The target is a cyclic nucleotide-binding domain-containing protein from Turicibacter.

Target sequence: MSVLMKELETSSFLRGKYEVKSFRKEEIILNAEDRLDSIIILKSGKLKTYSLSENGAKHLMRIYEAGGLLGDVEVFTDSVVICFVEAMEDGEMYVIKREHFFKWMEHDFNISLYIVRQLAEKLINTGIKMRSAVSYPLKYQVLLYIWKYVSQYKNNCIPKVLIVEELGSNIRSINRILKQLAEEGIIINLSGKIKIEDLNLVLTMMSQYELC

Starting binder sequence: SLEEEIARLKEKVREANLRNSEELLEIIDKAEELKEKAKKGDPATRREILELFMDLIKQIIQLRRDMIRRGQ

Co-folded model of the target and the binder:
């Protein structure tokens, strides 16, 4: 049981000020653009959040398990929900009206600080997912070009302009990938060029993209 | 324990090494400092905590919008 659920259930401050609601597998808990006036804490089961593309395809954003917190962004900004929330299995959730949750946080600053840490964790997890989704196809193309160039020309220094011209991508995206590869120790990032000291590191990184 | 959770979060932020990782570490540290000020009941502490919430929330909203645009 999460720290938040434990504090909720033992709080005399919240007694009688929250509901426990059940849900069934595939039930839509929240539709996009719903106004949400409550915090939801998942007690049991699993929920997924997703958006719909223009062609109706679901794009998963997050799966929530017991202890998961929903509505923490929307209730603070008086905004509408921007994604769908759907049950993946039967379960239960705590539903706490916004006003009672805010008063609970004011009463117990440890709860407020716990929520700050939860928001930070959401932000970092989302950022990691975004970086992975953006970088992989172009990053592979960069690695492949590096391997071909070094193998063909027997030269471990590559002008950055050649990478940009060969791939036909914008220089900002290429520079982001080169910086990332340098941080990972794959290349040395120099003024106007890159240097590759160990081609095997490039091959190892490329092999990661051949997984299903 | 709470101390273990905070340490784990900081480690995760450092390992991710995102553009905003240093800012996130500062926010986590500020939250810990505010814990001691909150014991005094200072009204300014509530405003400082709210400002941390709003900063984090704005960043989350922006990232979620970016994810939705890329999924289309």
């Amino acid at each position: 049981m999460s720290v938040l659920m434990k504090e909720l259930e033992t709080s005399s401050f919240l007694r009688g000020k929250y509901e426990v609601k059940s849900f069934r597998k595939e039930e839509i808990i929240l539709n996009a653009e719903d106004r949400l006036d409550s915090i939801i804490i998942l007690k049991s089961g699993k929920l997924k959040t997703y958006s719909l593309s223009e062609n109706g395809a679901k794009h998963l954003m997050r799966i929530y398990e017991a202890g998961g917190l929903l509505g923490d962004v929307e209730v603070f900004t008086d905004s509408v929900v921007i994604c769908f929330v759907e049950a993946m299995e039967d379960g239960e959730m705590y539903v706490i009206k916004r006003e009672h949750f805010f008063k609970w946080m004011e009463h117990d600053f440890n709860i407020s600080l716990y929520i700050v840490r939860q928001l930070a964790e959401k932000l970092i997890n989302t950022g990691i997912k975004m970086r992975s989704a953006v970088s992989y196809p172009l990053k592979y193309q960069v690695l492949l070009y590096i391997w071909k160039y070094v193998s063909q020309y027997k030269n471990n220094c590559i002008p950055k302009v050649l990478i940009v011209e060969e791939l036909g991508s914008n220089i900002r995206s290429i520079n982001r990938i080169l910086k990332q590869l340098a941080e990972e120790g794959i290349i040395i990032n120099l003024s106007g060029k890159i240097k590759i000291e160990d081609l095997n590191l490039v091959l190892t990184m490329m092999s990661q993209y051949e997984l299903c | 324990s709470l101390e273990e959770e905070i340490a784990r979060l900081k480690e995760k932020v450092r390992e991710a090494n995102l553009r905003n990782s240093e800012e996130l570490l500062e926010i986590i540290d500020k939250a810990e400092e505010l814990k001691e000020k909150a014991k005094k009941g200072d009204p300014a502490t509530r405003r400082e905590i709210l400002e941390l919430f709003m900063d984090l929330i704005k960043q989350i909203i922006q990232l979620r919008r970016d994810m939705i645009r890329r999924g289309q």

All structures and outcomes here are computed predictions, and none has been checked by experiment.

## Design 1: positions 35 and 69

Swapping binder lysine 35 to arginine (helix 2) and arginine 69 to alanine (helix 3) is expected to help greatly. Lys35 lies against target Leu113; Arg35 keeps that contact, reaches Phe109 and hydrogen-bonds to Asn110. Position 69 has no lasting contact either way. Arginine's broad guanidinium group plausibly suits this mixed aromatic and polar patch, though neither swap is tested alone. Both enter the working design.

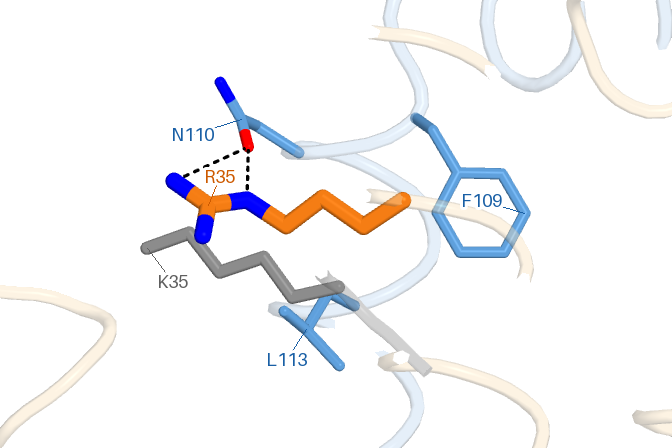
Lysine 35 (gray, old) to arginine (orange, new), with target Phe109, Asn110 and Leu113 in blue. Only one of the repeated predictions is pictured each time, with dashes for its possible hydrogen bonds; only those that persist from model to model count as bonds in the text.

## Design 2: positions 59 and 70

In helix 3, glutamine 59 to arginine with arginine 70 to asparagine is predicted to be severely damaging. Gln59 grazes target Leu123, while Arg70 rests on target Met130 and hydrogen-bonds to the Ala133 backbone. Asparagine may be too short to do likewise, but the variant cannot be placed reliably, leaving the cause open. Both swaps are dropped.

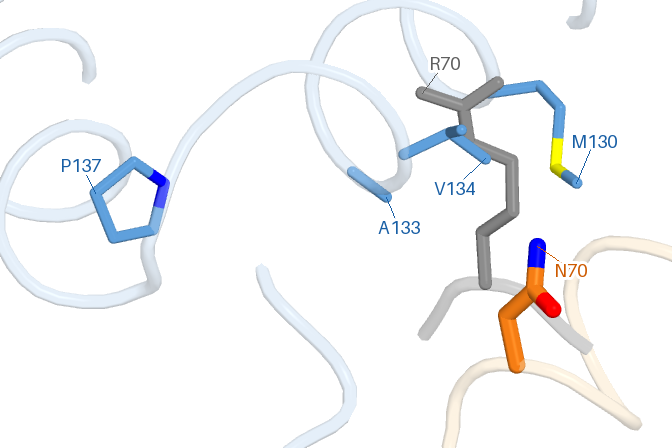
Arginine 70 to asparagine, with target Met130, Ala133, Val134 and Pro137.

## Design 3: position 53

Phenylalanine 53 to methionine, in helix 3, is predicted to be highly advantageous. Both side chains touch target Phe76, Met105, Ser112, Ile115, Val116 and Leu119, so their partners alone do not explain the gain. Flexible methionine may fit this mostly nonpolar surface more easily than a rigid ring. Binder Ala38 and Ile49 gain contacts while Leu2 and Glu5 lose some. The working design takes Met53.

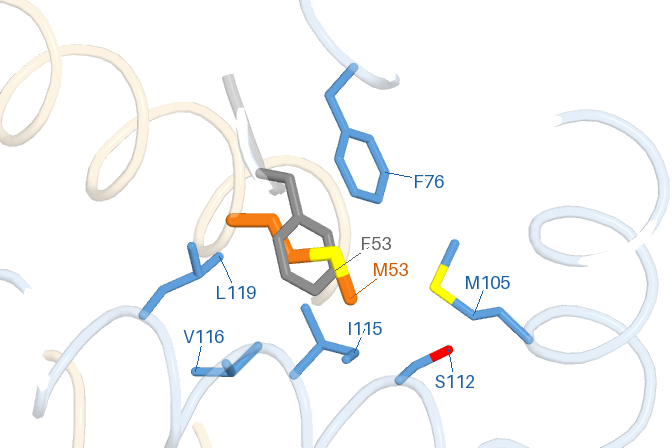
Phenylalanine 53 to methionine, among target Phe76, Met105, Ser112, Ile115, Val116 and Leu119.

## Design 4: positions 9, 17 and 38

Together, leucine 9 to valine (helix 1), asparagine 17 to leucine (the following loop) and alanine 38 to lysine (helix 2) are expected to hurt badly. The binder docks differently: position 9 moves from target Glu121 to Leu113 and Val116, and position 17 from the edge of Arg131 to Leu123. Lys38 lacks alanine's contact with target Phe109. The rearrangement cannot be assigned to one swap, and none is kept.

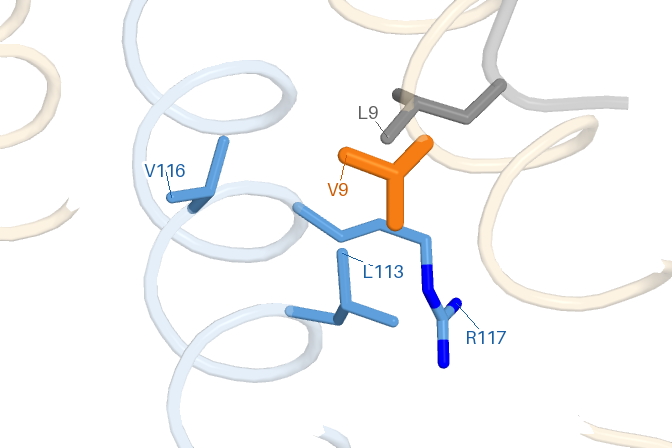
Leucine 9 to valine near target Leu113, Val116 and Arg117, with the old binder overlaid on the new pose.

## Design 5: positions 18 and 35

Leucine 18 to isoleucine, in the first loop, plus arginine 35 to alanine is predicted to be very damaging. Leu18 spans target Ile124, Gly127 and Arg131, whereas Ile18 retains only Gly127, perhaps because it branches closer to the backbone. Ala35 still meets target Leu113, but binder Ile6, Ile49 and Leu56 lose contacts. The pair is discarded, its separate effects unresolved.

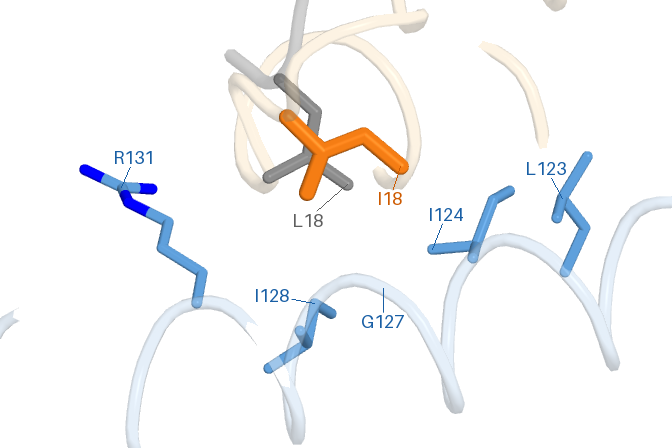
Leucine 18 to isoleucine, with target Ile124, Gly127 and Arg131.

## Design 6: positions 20 and 65

Changing loop asparagine 20 to valine and helix 3 arginine 65 to histidine is expected to hurt considerably. Val20 gives up a marginal contact with target Leu123, and position 65 has no stable partner before or after. Binder Ile6 and Met67 lose packing elsewhere, but the local contacts do not account for so large an effect. The working design stands.

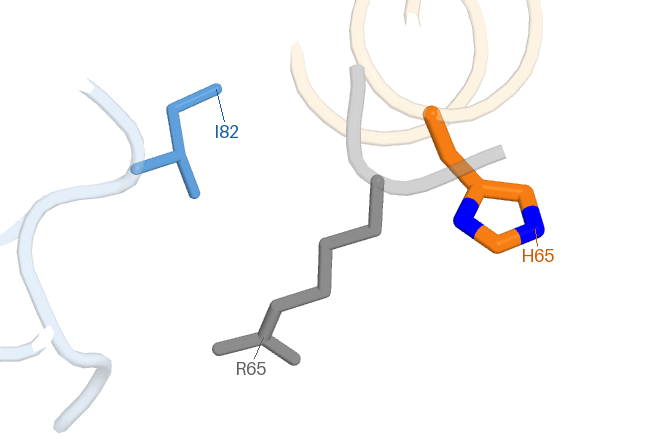
Arginine 65 to histidine, with target Ile82.

## Design 7: positions 21 and 35

Two helix 2 swaps, serine 21 to leucine and arginine 35 to glutamine, are predicted to be strongly damaging. Ser21 brushes target Ile124, while Leu21 finds no steady partner. Gln35 trades target Leu113 for Phe109 and a hydrogen bond to Asn110. The binder shifts, separating its Lys12 from target Asn125 and its Ala16 from Ile124, which may outweigh new contacts near its N-terminus. Neither swap is retained.

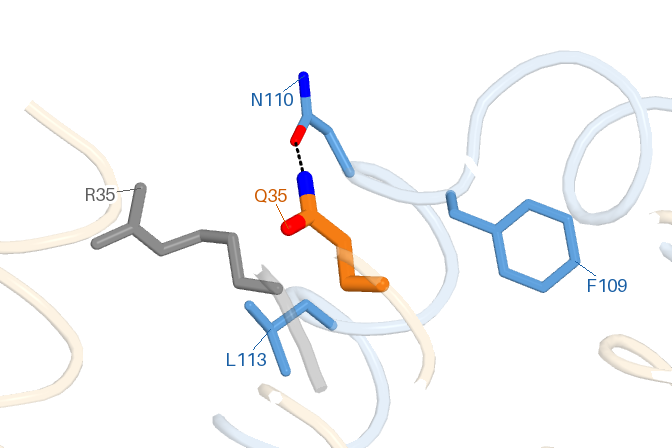
Arginine 35 to glutamine, beside target Phe109, Asn110 and Leu113.

## Design 8: positions 35 and 49

Arginine 35 to methionine, combined with isoleucine 49 to leucine in helix 3, is expected to hurt severely. In the working design both positions touch target Leu113, and Ile49 also meets Ser112. The variant has no dependable binding pose. Reshaping two side chains around the same target residue may spoil the fit even though both replacements are hydrophobic. Both are set aside.

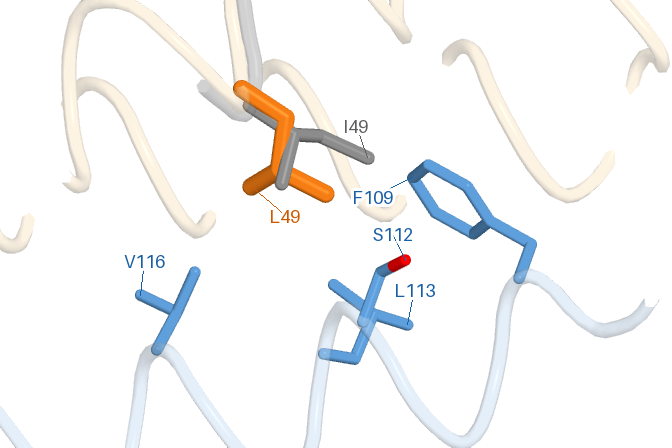
Isoleucine 49 to leucine, with target Phe109, Ser112, Leu113 and Val116.

## Design 9: position 16

At the end of helix 1, alanine 16 to leucine is predicted to be highly damaging. Ala16 nestles against target Ile124 and Ile128 and makes a backbone hydrogen bond to Arg131. With leucine, no credible complex emerges. This isolated swap suggests that the chains approach too closely here for a bulky side chain. Alanine stays.

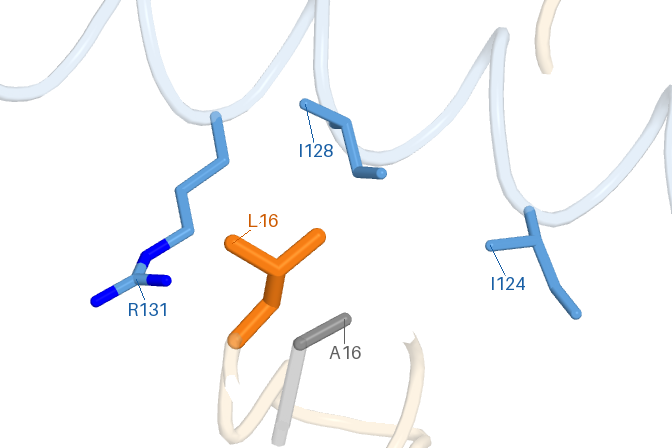
Alanine 16 to leucine, with target Ile124, Ile128 and Arg131.

## Design 10: positions 35 and 71

Pairing arginine 35 to tyrosine with glycine 71 to glutamine, in the C-terminal tail, is expected to hurt substantially. Tyr35 remains on target Leu113. Gln71 replaces glycine's backbone hydrogen bond to target His59 with packing there and a hydrogen bond to Ser51. Binder Glu5 gains a salt bridge, but Arg64 loses one and Gln72 loses a hydrogen bond, possibly because the tail is less flexible without glycine. The swaps are not adopted.

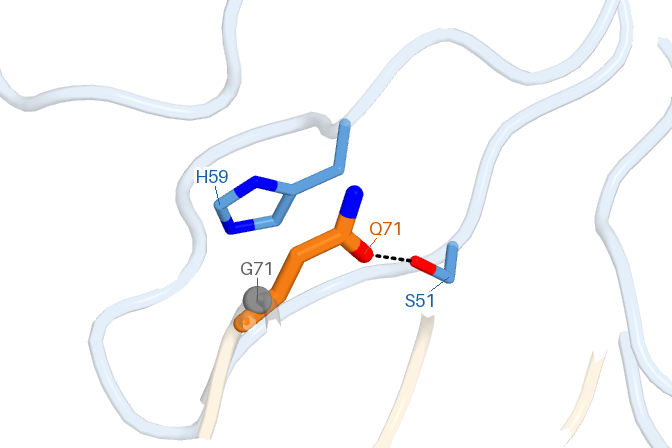
Glycine 71 to glutamine, beside target Ser51 and His59.

## Design 11: positions 12 and 32

Lysine 12 to isoleucine (helix 1) with glutamate 32 to aspartate (helix 2) is predicted to be damaging. Lys12 forms a salt bridge with target Glu121, hydrogen-bonds to Asn125 and leans on Ile124. In a different pose, Ile12 offers only packing, against target Ala120, Glu121 and Ile124, and the shorter Asp32 loses a faint contact with Arg117. Either swap could be responsible, and neither is kept.

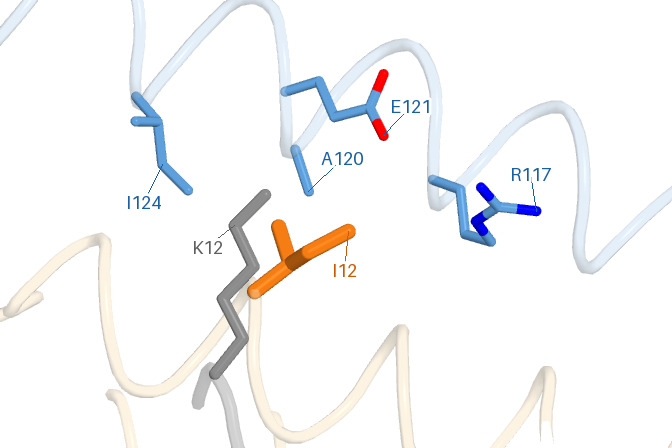
Lysine 12 to isoleucine near target Ala120, Glu121 and Ile124, with the old binder overlaid on the new pose.

## Design 12: positions 12 and 59

Swapping lysine 12 to glutamate and glutamine 59 to asparagine is expected to hurt greatly. Glutamate would put a negative charge beside target Glu121, and asparagine would shorten a side chain that rests on target Leu123. Repulsion and lost packing are only inferences, since the variant's placement is uncertain. The working design is unchanged.

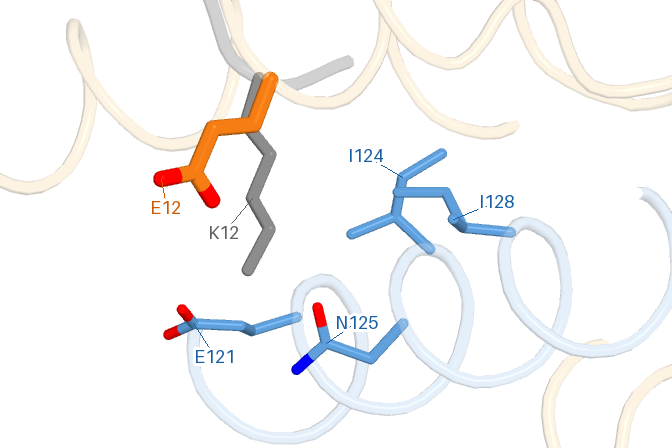
Lysine 12 to glutamate near target Glu121, Ile124 and Asn125, with the variant overlaid on the earlier pose.

## Design 13: positions 39 and 56

Lysine 39 to arginine (helix 2) and leucine 56 to methionine (helix 3) are jointly predicted to be very damaging. Position 39 has no persistent contact. Met56 keeps target Val116, Leu119 and Ala120 and adds Leu123, yet helix 1 contacts rearrange, breaking the salt bridge from binder Lys12 to target Glu121. The longer side chain may add local packing at the expense of the overall fit. Both swaps are dropped.

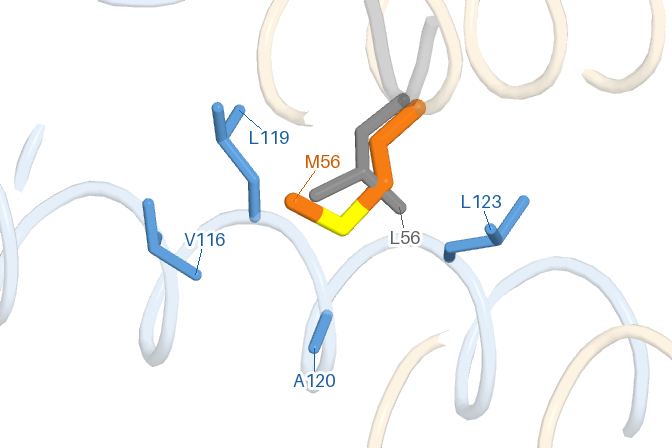
Leucine 56 to methionine, with target Val116, Leu119, Ala120 and Leu123.

## Design 14: positions 49, 50 and 58

Three helix 3 swaps, isoleucine 49 to alanine, leucine 50 to histidine and lysine 58 to arginine, are expected to help. Position 49 moves from target Ser112 and Leu113 to Phe109. Where Leu50 only skims target Phe76, His50 lies against Met105, Glu106 and Phe109. Unlike the unengaged lysine, Arg58 contacts target Phe76 and hydrogen-bonds to its backbone.

The binder shifts, drawing its Met53 away from target Phe76, Met105 and Ile115. A smaller residue at 49 may let the helix settle where His50 and Arg58 can engage, but the credit belongs to the set. All three join the working design.

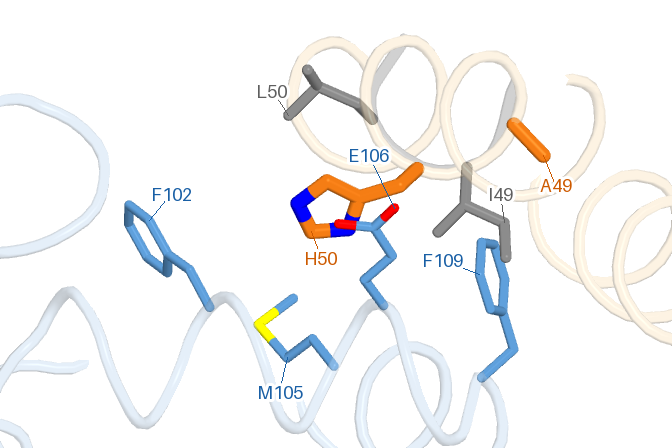
Leucine 50 to histidine and isoleucine 49 to alanine near target Phe102, Met105, Glu106 and Phe109, with the old binder overlaid on the new pose.

## Design 15: position 53

Reverting methionine 53 to phenylalanine is predicted to be tolerated, with little net change. The ring keeps methionine's current partners, target Phe109 and Ser112, and adds Val116, while binder His50 loses target Met105. Methionine's earlier advantage therefore seems specific to the surroundings it had before the shift. Met53 remains.

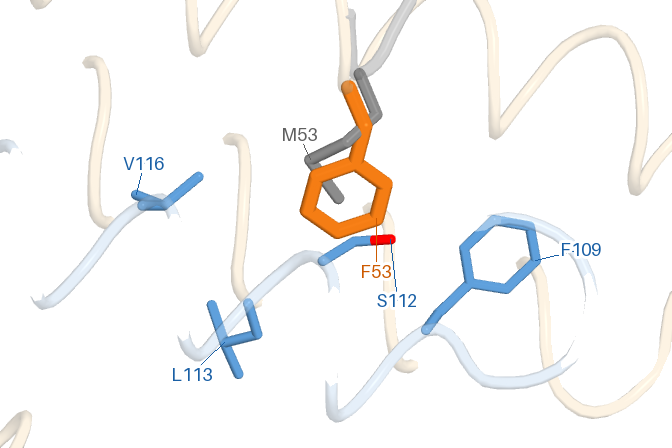
Methionine 53 to phenylalanine, with target Phe109, Ser112, Leu113 and Val116.

## Design 16: position 35

On its own, arginine 35 to alanine is expected neither to help nor to hurt. Alanine still touches target Phe109 and Leu113, and the lost hydrogen bond to Asn110 appears dispensable in this pose. That casts suspicion on Ile18 in design 5, although the background there differs. The working design keeps Arg35.

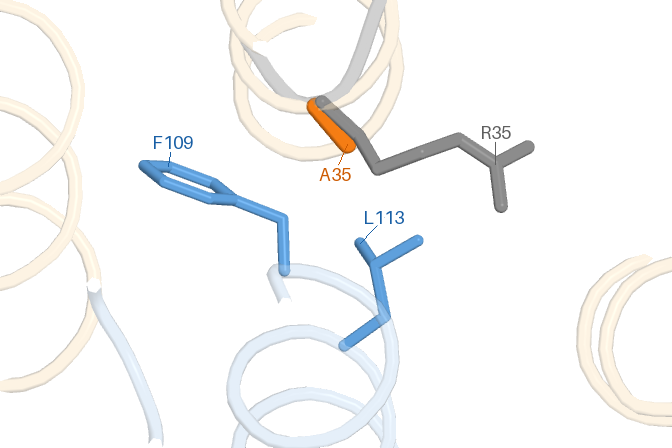
Arginine 35 to alanine near target Phe109 and Leu113, with the old binder overlaid on the new pose.

## Design 17: positions 12 and 17

Lysine 12 to histidine with asparagine 17 to serine is predicted to be roughly neutral. His12 hydrogen-bonds to target Glu121 in place of the salt bridge and relinquishes Ile124 and Asn125. Ser17 makes a backbone hydrogen bond to target Arg131, which asparagine only grazes. The effects may cancel, or both may be small. Neither swap is carried forward.

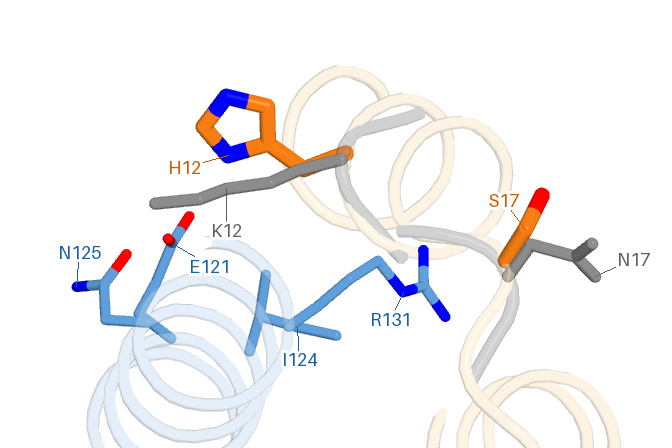
Lysine 12 to histidine and asparagine 17 to serine, with target Glu121, Ile124, Asn125 and Arg131.

## Design 18: position 12

Lysine 12 to leucine is predicted to be tolerated, without clear gain or loss. Leu12 keeps none of lysine's contacts with target Glu121, Ile124 and Asn125, while a distant salt bridge appears between binder Arg47 and target Glu106. Lysine's polar network thus seems inessential in this pose, though Lys12 is retained.

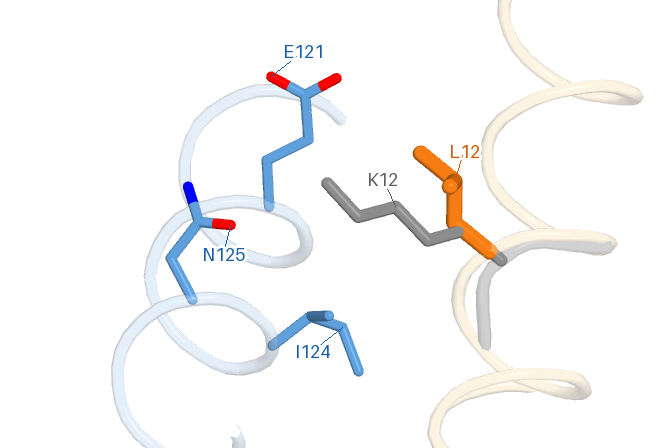
Lysine 12 to leucine, with target Glu121, Ile124 and Asn125.

## Final design and target preferences

Design 14 is the best overall, with a confidently modelled interface that is predicted to be far better than the starting one. It carries Arg35, Ala49, His50, Met53, Arg58 and Ala69.

Final binder sequence: SLEEEIARLKEKVREANLRNSEELLEIIDKAEELREKAKKGDPATRREAHELMMDLIRQIIQLRRDMIARGQ

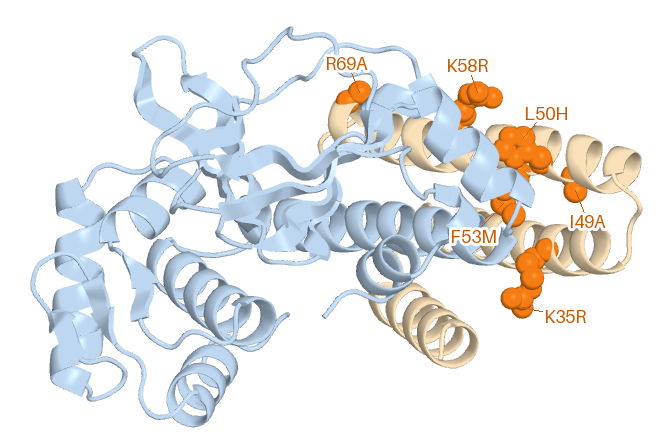
The final complex, with the target pale blue, the binder pale orange and side chains that differ from the start as orange spheres.

The predictions favor mostly nonpolar coverage of the target's helical surface from Phe109 to Met130, together with the patch around Phe76. Binder helix 3 supplies much of it through Met53, Met54, Ile57, Ile60, Ile61, Leu63 and Met67, although of these only position 53 is varied. Methionine suits that position in both poses, while phenylalanine matches it only in the later one. Small Ala49, His50 beside target Phe109 and Arg58 reaching the target Phe76 backbone are favored as a group.

Near target Ile124, the predictions favor a small residue at binder position 16 and, less certainly, leucine at 18. Binder positions 12 and 35 are more permissive in the final pose, accepting leucine and alanine respectively, so a modelled salt bridge or hydrogen bond is not necessarily a required one.

The clearest thing to avoid is bulk at position 16. Evidence from combined swaps also argues, more tentatively, against a negative charge facing target Glu121, a longer side chain at binder position 56, and replacing binder Arg70 or Gly71 in the earlier pose. Added local contacts are favored only when the rest of the binder still sits well.